A nanobody against a hemerythrin-like domain

The surface this nanobody covers is mostly helical, with a short loop along one side, and it mixes aromatic and aliphatic side chains with acidic ones. It belongs to a hemerythrin-like domain-containing protein from a Deltaproteobacteria bacterium.

Target sequence: MTSFDALESAHRDIVPRLQMLCDAVRDAGEKDQLVFFDEIRVRIEKAHSVDELLEPFMALSTSAFRGFAMNWESIAILDEVLETSSHISEILARGEETVH

Starting nanobody: QVQLVESGGGLVQAGGTLKLSCAASGSLSDMWIMAWYRQAPGKQRELVASILSDGSTNYADSVKGRFTISKDNAENTLYLRMNSLKPEDTAVYYCKASALTPSAYYGYWGQGTQVTVSS

Structure prediction before any mutation:
Amino acid sequence: MTSFDALESAHRDIVPRLQMLCDAVRDAGEKDQLVFFDEIRVRIEKAHSVDELLEPFMALSTSAFRGFAMNWESIAILDEVLETSSHISEILARGEETVH
Amino acid sequence: QVQLVESGGGLVQAGGTLKLSCAASGSLSDMWIMAWYRQAPGKQRELVASILSDGSTNYADSVKGRFTISKDNAENTLYLRMNSLKPEDTAVYYCKASALTPSAYYGYWGQGTQVTVSS
């Protein structure tokens, strides 16, 4: 049930925070950032399995290195998102190690 | 693993000053973000101030001009100097440090220190 709990956690804990991030970047007028993060939010929201989380989580983990000039509010929200996605990824990695 | 321990909280009258310290068990020089958060009873935890890896500092509007975040890399300590304290600043204050690489994120939190501002 760990993989099912990971999907529920992503929907419950990450999607709302990505919405807050999208709102913050929209308010800052950062259209490229908005497109980037909203696409990730939608993919996670519509995910039906843990496998569908891998690509959007990878996109999140690299977001700080894309050269976006993010304001501090957006960086603070992203930090919280990364903390949650990192926790979920760690749980999933342990589950993959036990498959035989 | 980095441990963070806050100190310097307490009871102070409105208009007073406090300086919070966050001592780290390891190096803070490689952190992506170091920050102070606070949580008042019945409210969500909120970001108060941050220092980014490039040394830039940022503040919530509610504390701008009153609070100063700083760090001492030699002592592995993060500080929050709080001037002109108001009753609405009453909260538990938490230190946070985040390390980020393209392959990994690490978040570290302190246990918190209570700040109480009386009218």

Residues are numbered sequentially along each chain, without an antibody numbering scheme. All structures and effects described here come from computation, and none from experiment. Each step makes one mutation in the nanobody and compares the result with the parent, the best design up to that point.

Step 1. I33L alters a CDR1 residue that rests against I75 and D79 of the target. Predicted affinity is about the same, and the parent is kept. The leucine still touches D79 but no longer packs on I75, which suggests that this particular contact contributes little.

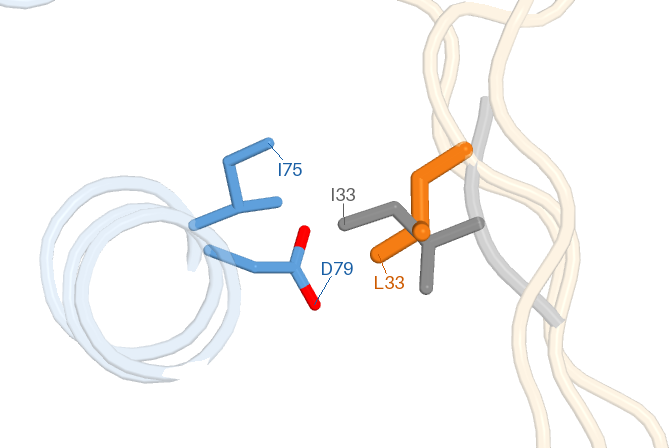
I33L beside target I75 and D79, with the old side chain in gray, the new one in orange and target residues in blue. Dashes in these pictures mark polar contacts in a single prediction; some don't hold up in repeat predictions, and the text doesn't count them.

Step 2. T101I replaces a CDR3 threonine that only grazes target S61 and F65. The modelled interaction is essentially unchanged, so T101 stays. Isoleucine brushes the same two residues just as lightly, and its greater hydrophobicity probably goes unused because so little of it meets the target.

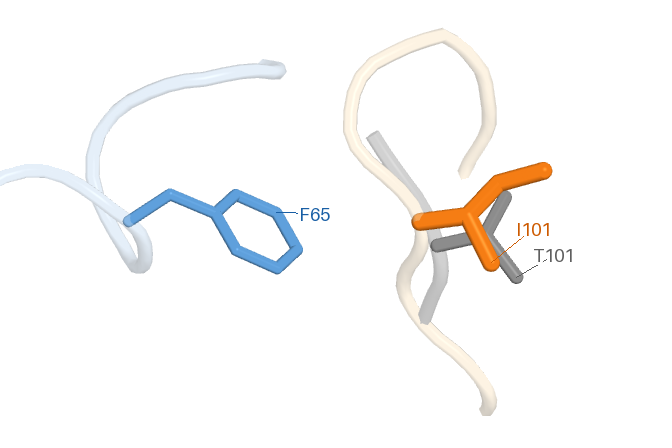
T101I with target F65.

Step 3. Y105S shortens a CDR3 tyrosine that hydrogen-bonds to target D79, packs along D79, L82, E83 and S86, and makes a backbone hydrogen bond with S86. The variant is predicted to bind far worse and is discarded. No reliable binding mode emerges for it. Serine keeps a hydroxyl, but presumably cannot supply the reach or the broad face that the ring lays against the helix.

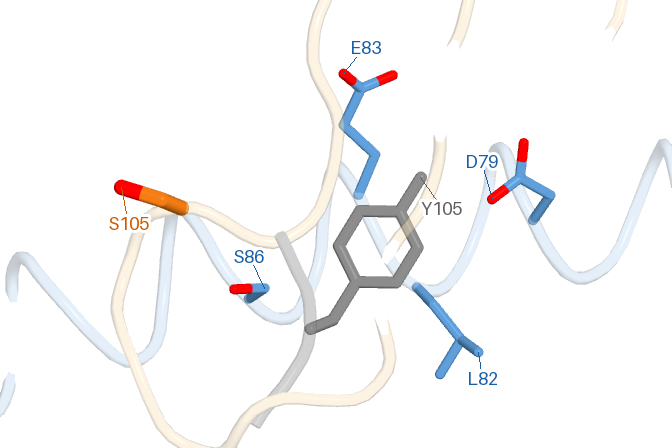
Y105S laid onto the parent's pose, with target D79, L82, E83 and S86.

Step 4. S98R puts arginine in place of a CDR3 serine that hydrogen-bonds to target D79. The mutation is computed to be strongly unfavorable, and the parent stands. The variant cannot be placed on the target with confidence. Although a positive charge seems a natural match for this acidic patch, arginine is probably too long for a site where serine already reaches the carboxylate.

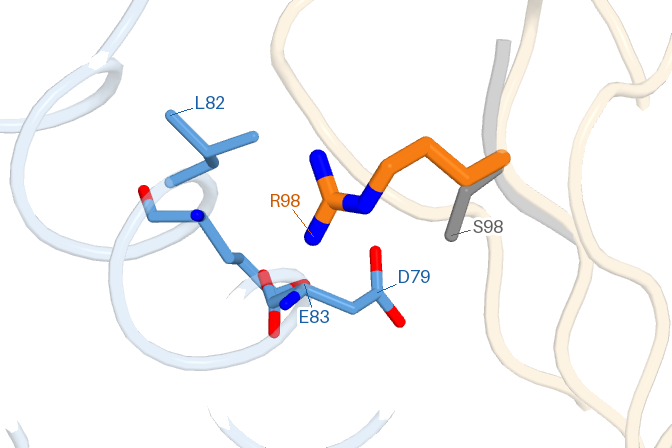
S98R laid onto the parent's pose, with target D79, L82 and E83.

Step 5. N58G removes a CDR2 side chain that lies against target W72. Predicted affinity is higher, and this design becomes the parent. Glycine has only marginal contact with W72, while the nanobody's framework Y37 gains a hydrogen bond to target E80. A plausible reading is that extra room beside the tryptophan lets the nanobody settle into a better position.

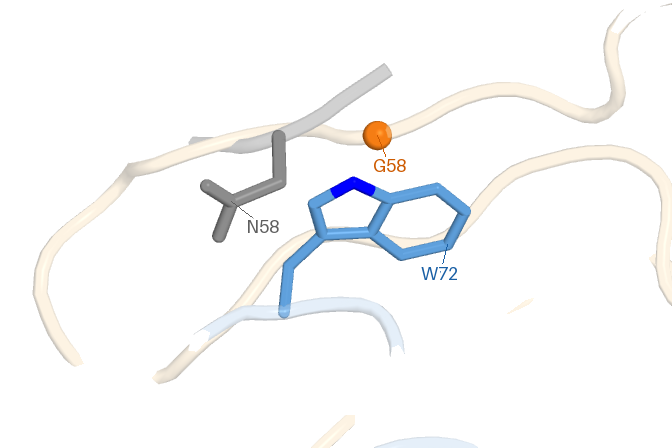
N58G with target W72.

Step 6. A99R changes a CDR3 alanine that has no consistent contact with the target. By the score, the variant is on a par with the parent, and it is not carried forward. The arginine finds no steady partner either. A charge apparently gains nothing from the target's acidity unless it is placed close to a carboxylate.

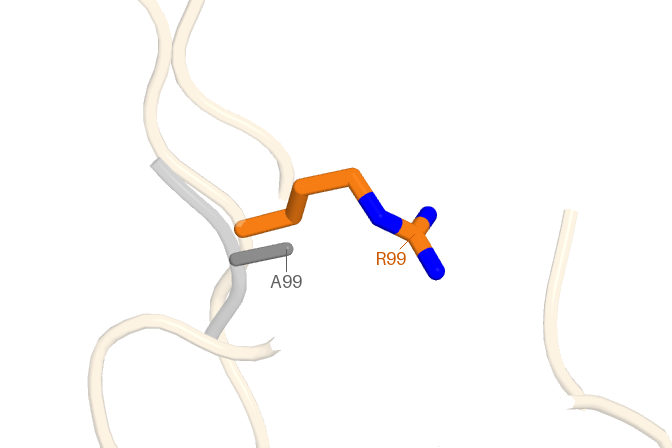
A99R, with no target residue close enough to be drawn.

Step 7. G58D places an acidic side chain in CDR2, where glycine hardly meets target W72. The modelled interaction gets weaker, and glycine is retained. Aspartate packs against W72, but the hydrogen bond from nanobody Y37 to target E80 disappears. This reverses the contact changes of step 5 and suggests that a side chain here hinders the fit elsewhere.

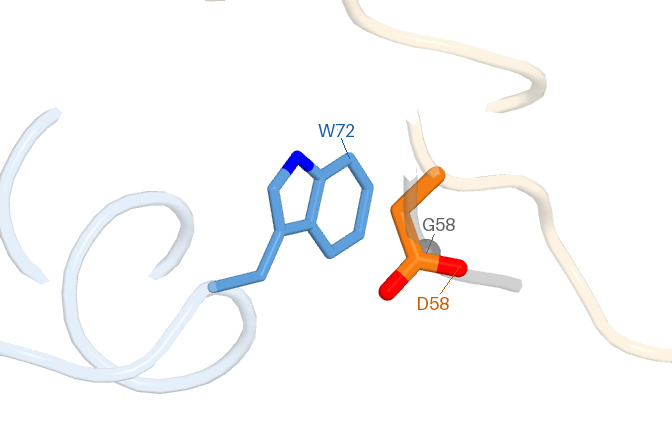
G58D with target W72.

Step 8. L100R exchanges a CDR3 leucine that sits against target F65 and L82. This variant is predicted to bind worse, so the leucine stays. Arginine hydrogen-bonds to the backbone of target S61 and packs on A64, giving up both original contacts. The new polar bond likely fails to repay the loss of nonpolar packing between the target's loop and helix.

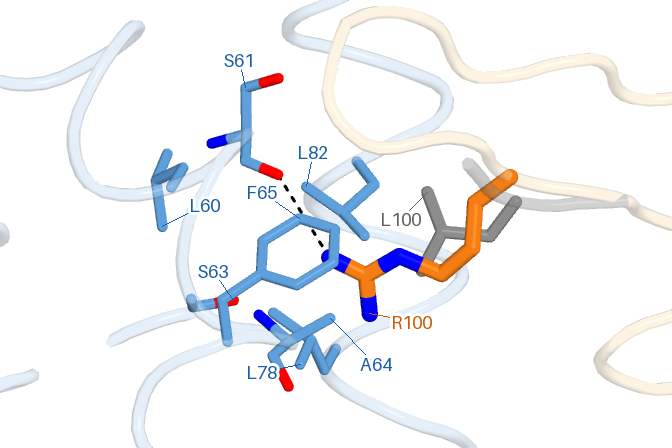
L100R with target S61, A64, F65, L82 and their neighbors.

Step 9. K96N replaces the CDR3 lysine that forms salt bridges with target D79 and E83. Predicted affinity is much lower, and the mutation is dropped. Modelling gives no dependable arrangement of the complex. The two carboxylates lie about a helical turn apart, where one ammonium group can serve both, and a neutral side chain probably leaves them without an adequate partner.

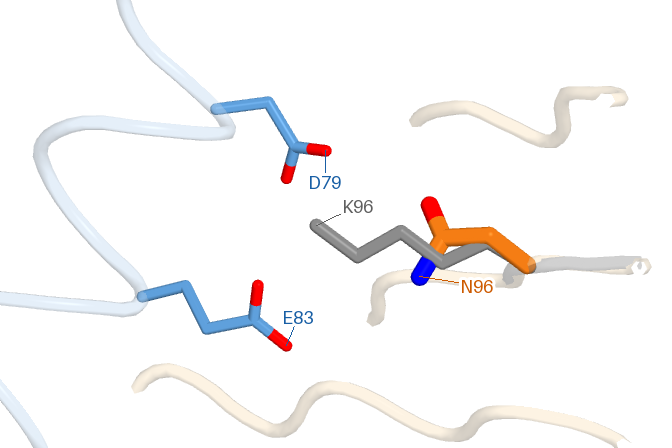
K96N laid onto the parent's pose, with target D79 and E83.

Step 10. S50Y enlarges a CDR2 serine that is in contact with target W72. The variant is inferior by the score and is set aside. Tyrosine packs on both W72 and I75, and nanobody A60 also comes against W72. However, nanobody W32 loses target I75, and Y37 loses its hydrogen bond to target E80. The ring seems to make its local contacts by shifting the rest of the interface.

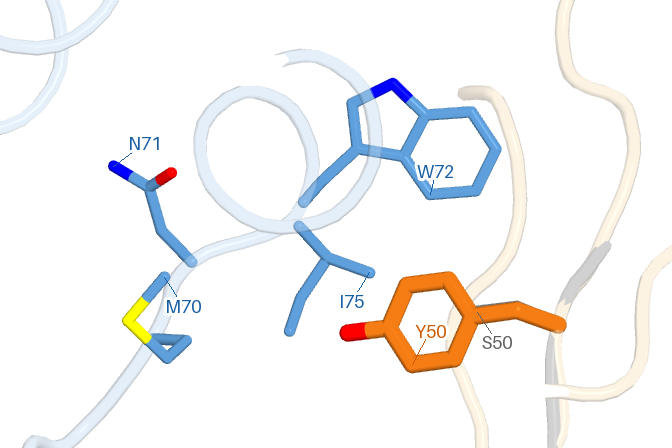
S50Y with the parent laid onto the new pose, showing target M70, N71, W72 and I75.

Step 11. G107F adds an aromatic ring to CDR3, at a glycine that scarcely reaches target E83. The mutation is computed to be favorable, and the variant takes over as the parent. Phenylalanine packs against E83, while nanobody Y105 gives up its packing on target D79 but keeps hydrogen-bonding to it. The ring probably fills vacant space and covers the methylene groups of the glutamate, which offer nonpolar surface even though the residue is charged.

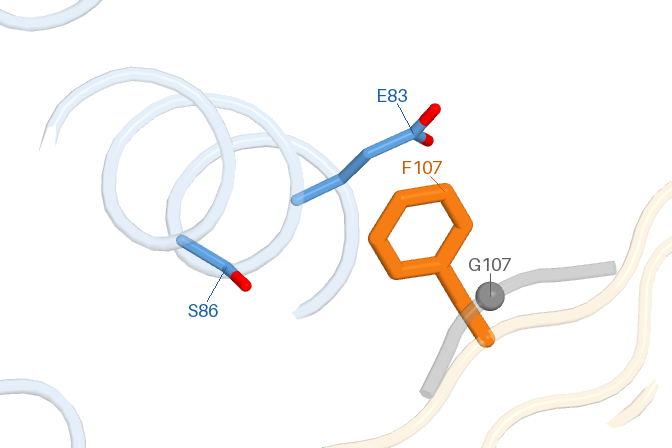
G107F with target E83 and S86.

Step 12. G58F tries the same ring in CDR2, where glycine makes only faint contact with target W72. The modelled interaction gets much weaker, and the parent is unchanged. Phenylalanine does pack on W72, and nanobody L100 gains target A64. Against that, three contacts are lost: nanobody W32 with target A64, I33 with target A76, and the Y37 hydrogen bond to target E80. Bulk at this position appears to push the nanobody out of its preferred seat.

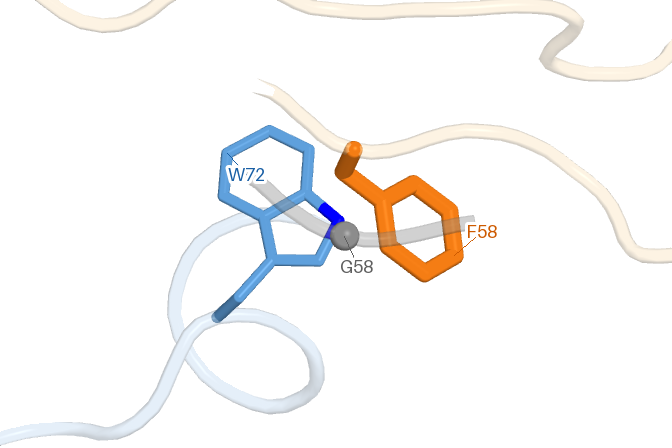
G58F with target W72.

Step 13. F107D substitutes aspartate for the CDR3 phenylalanine resting on target E83. Predicted affinity is far lower, so F107 is kept. The aspartate still packs on E83, bringing two negative charges together, and their repulsion probably adds to the cost of losing the ring. Other contacts rearrange: nanobody L47 and S50 engage target W72 and Y105 packs on target D79 again, while I33 and Y37 stop packing on target A76 and E80, respectively.

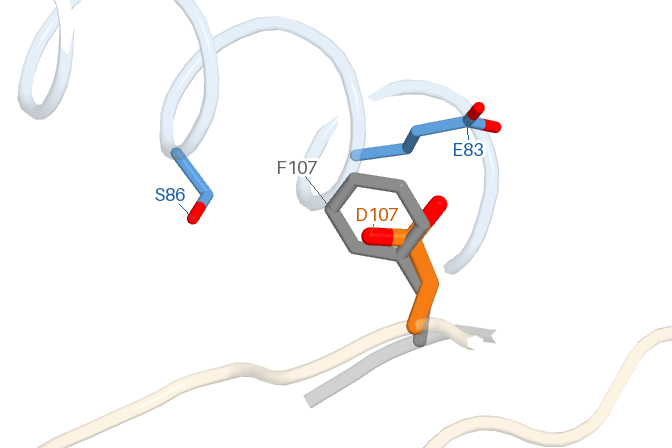
F107D with target E83 and S86.

Step 14. Y59K alters a CDR2 tyrosine at the fringe of target W72. The variant is predicted to bind about as well as the parent and is not adopted. Lysine is just as peripheral to W72, so the identity of this side chain seems to matter little.

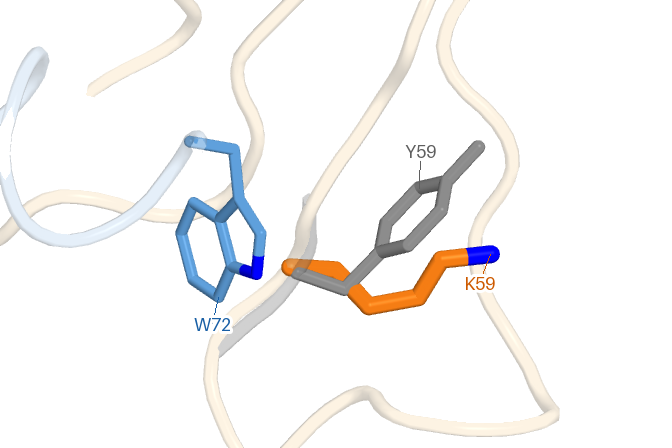
Y59K with target W72.

Step 15. L52A trims a CDR2 leucine that in the current parent packs on target W72 and I75. The change is computed to be unfavorable, and leucine remains. Alanine keeps only a slight touch on I75. Nanobody L100 gains target A64 as W32 loses it, and Y37 no longer packs on target E80. Unlike the asparagine removed in step 5, this leucine appears to fill space usefully, covering two hydrophobic residues at once.

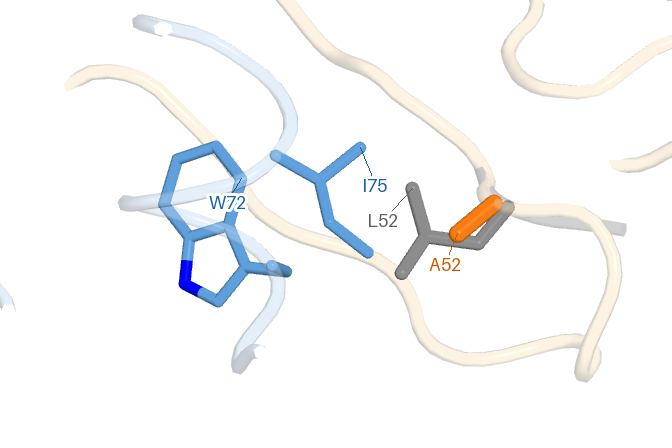
L52A with target W72 and I75.

Step 16. G58H introduces histidine at the CDR2 glycine that lightly brushes target W72. By the score the result is inferior, and the parent is retained. Histidine packs on W72, but nanobody W32, I33 and Y105 lose their packing on target A64, A76 and S86, respectively. No loss of the Y37 hydrogen bond accompanies this variant, so that bond alone cannot explain the preference for glycine. Crowding beside W72 is the likelier common cause.

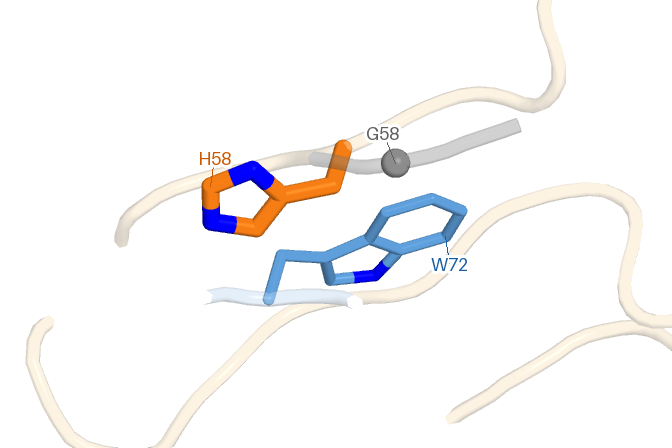
G58H with target W72.

Step 17. K96Y puts tyrosine in place of the CDR3 lysine that pairs with target D79 and E83. The variant is predicted to bind much worse and goes no further. As with asparagine, the position of the nanobody becomes uncertain. Both replacements can form hydrogen bonds and they differ greatly in size, which points to the positive charge as the missing property.

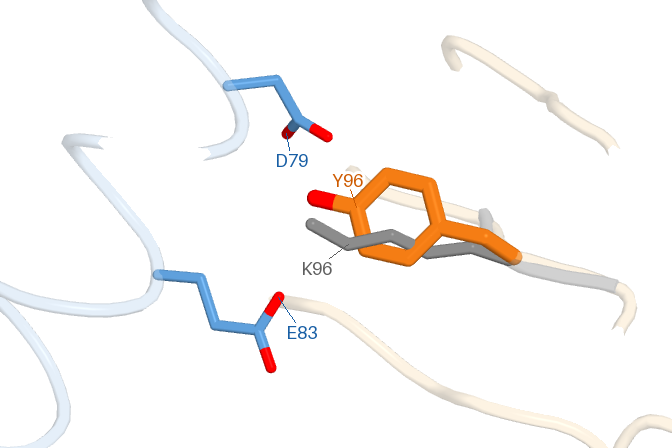
K96Y laid onto the parent's pose, with target D79 and E83.

Step 18. W32R replaces a CDR1 tryptophan that spreads across target A64, I75, L78, D79 and L82. The modelled interaction becomes far weaker, and tryptophan is kept. Arginine only skims target M70 and I75 and makes no salt bridge with D79, while nanobody L100 loses target F65. The mostly nonpolar patch probably needs a broad, flat ring and is a poor place for a charged group.

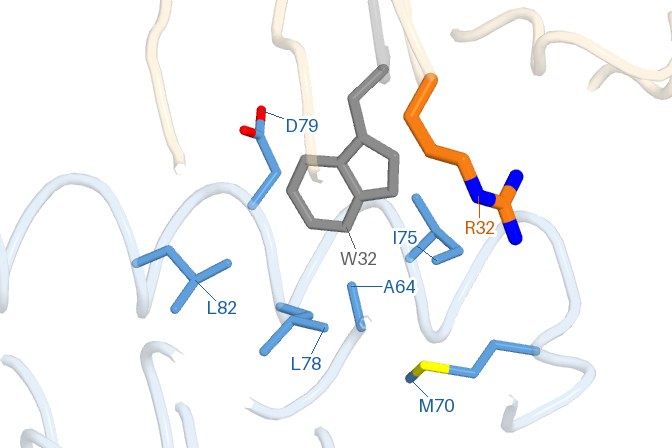
W32R with target A64, M70, I75, L78, D79 and L82.

Step 19. Y59W enlarges the CDR2 aromatic residue that has only glancing contact with target W72. Predicted affinity is effectively level, and Y59 stays. Tryptophan engages W72 no more closely than tyrosine or lysine, consistent with a side chain that lies largely outside the interface.

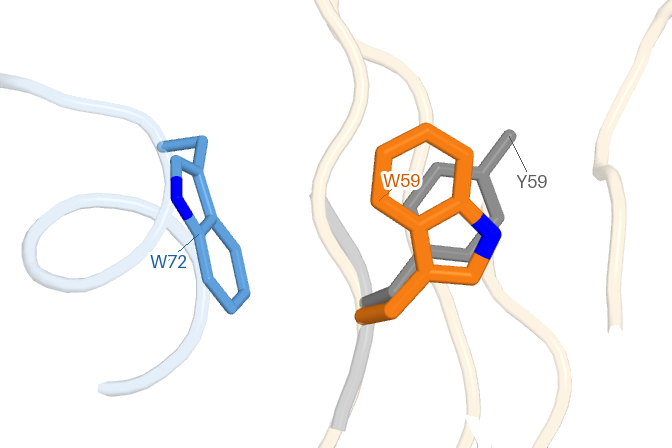
Y59W with target W72.

The best design overall is the one from step 11, which carries N58G and G107F. It is predicted to bind far better than the starting nanobody, and its interface is modelled with confidence.

Final nanobody: QVQLVESGGGLVQAGGTLKLSCAASGSLSDMWIMAWYRQAPGKQRELVASILSDGSTGYADSVKGRFTISKDNAENTLYLRMNSLKPEDTAVYYCKASALTPSAYYFYWGQGTQVTVSS

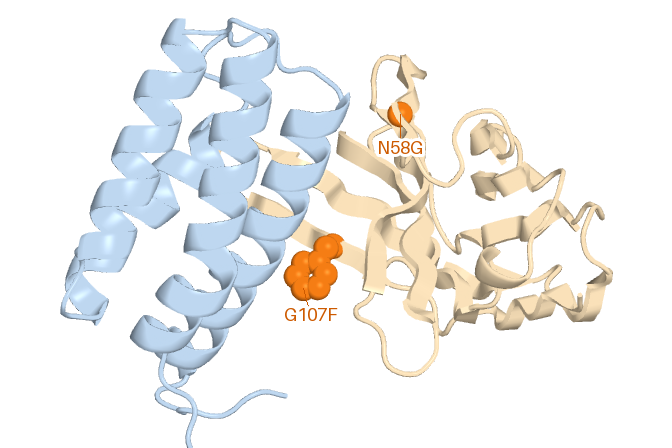
The whole final complex, with the target in pale blue, the nanobody in pale orange and the side chains that differ from the start as orange spheres.

The predictions favor a binder that serves two neighboring kinds of surface. The target's acidic pair, D79 and E83, calls for lysine at nanobody position 96, a small hydrogen-bonding residue at 98, tyrosine along the helix at 105 and a nonpolar ring such as phenylalanine at 107. Framework Y37 and W109 add hydrogen bonds to target E80 and E83, though neither was varied. The target's hydrophobic patch, formed by A64, F65, W72, I75, L78 and L82, is best matched by tryptophan at nanobody position 32 and leucines at 52 and 100.

Beside target W72 the models prefer room, with glycine at nanobody position 58 and serine over tyrosine at 50, since added contacts there come at the expense of others. They also disfavor an acid facing target E83, a neutral residue at nanobody position 96, and arginine at 32, 98 or 100. The substitutions tried at nanobody positions 33, 59, 99 and 101 make little predicted difference.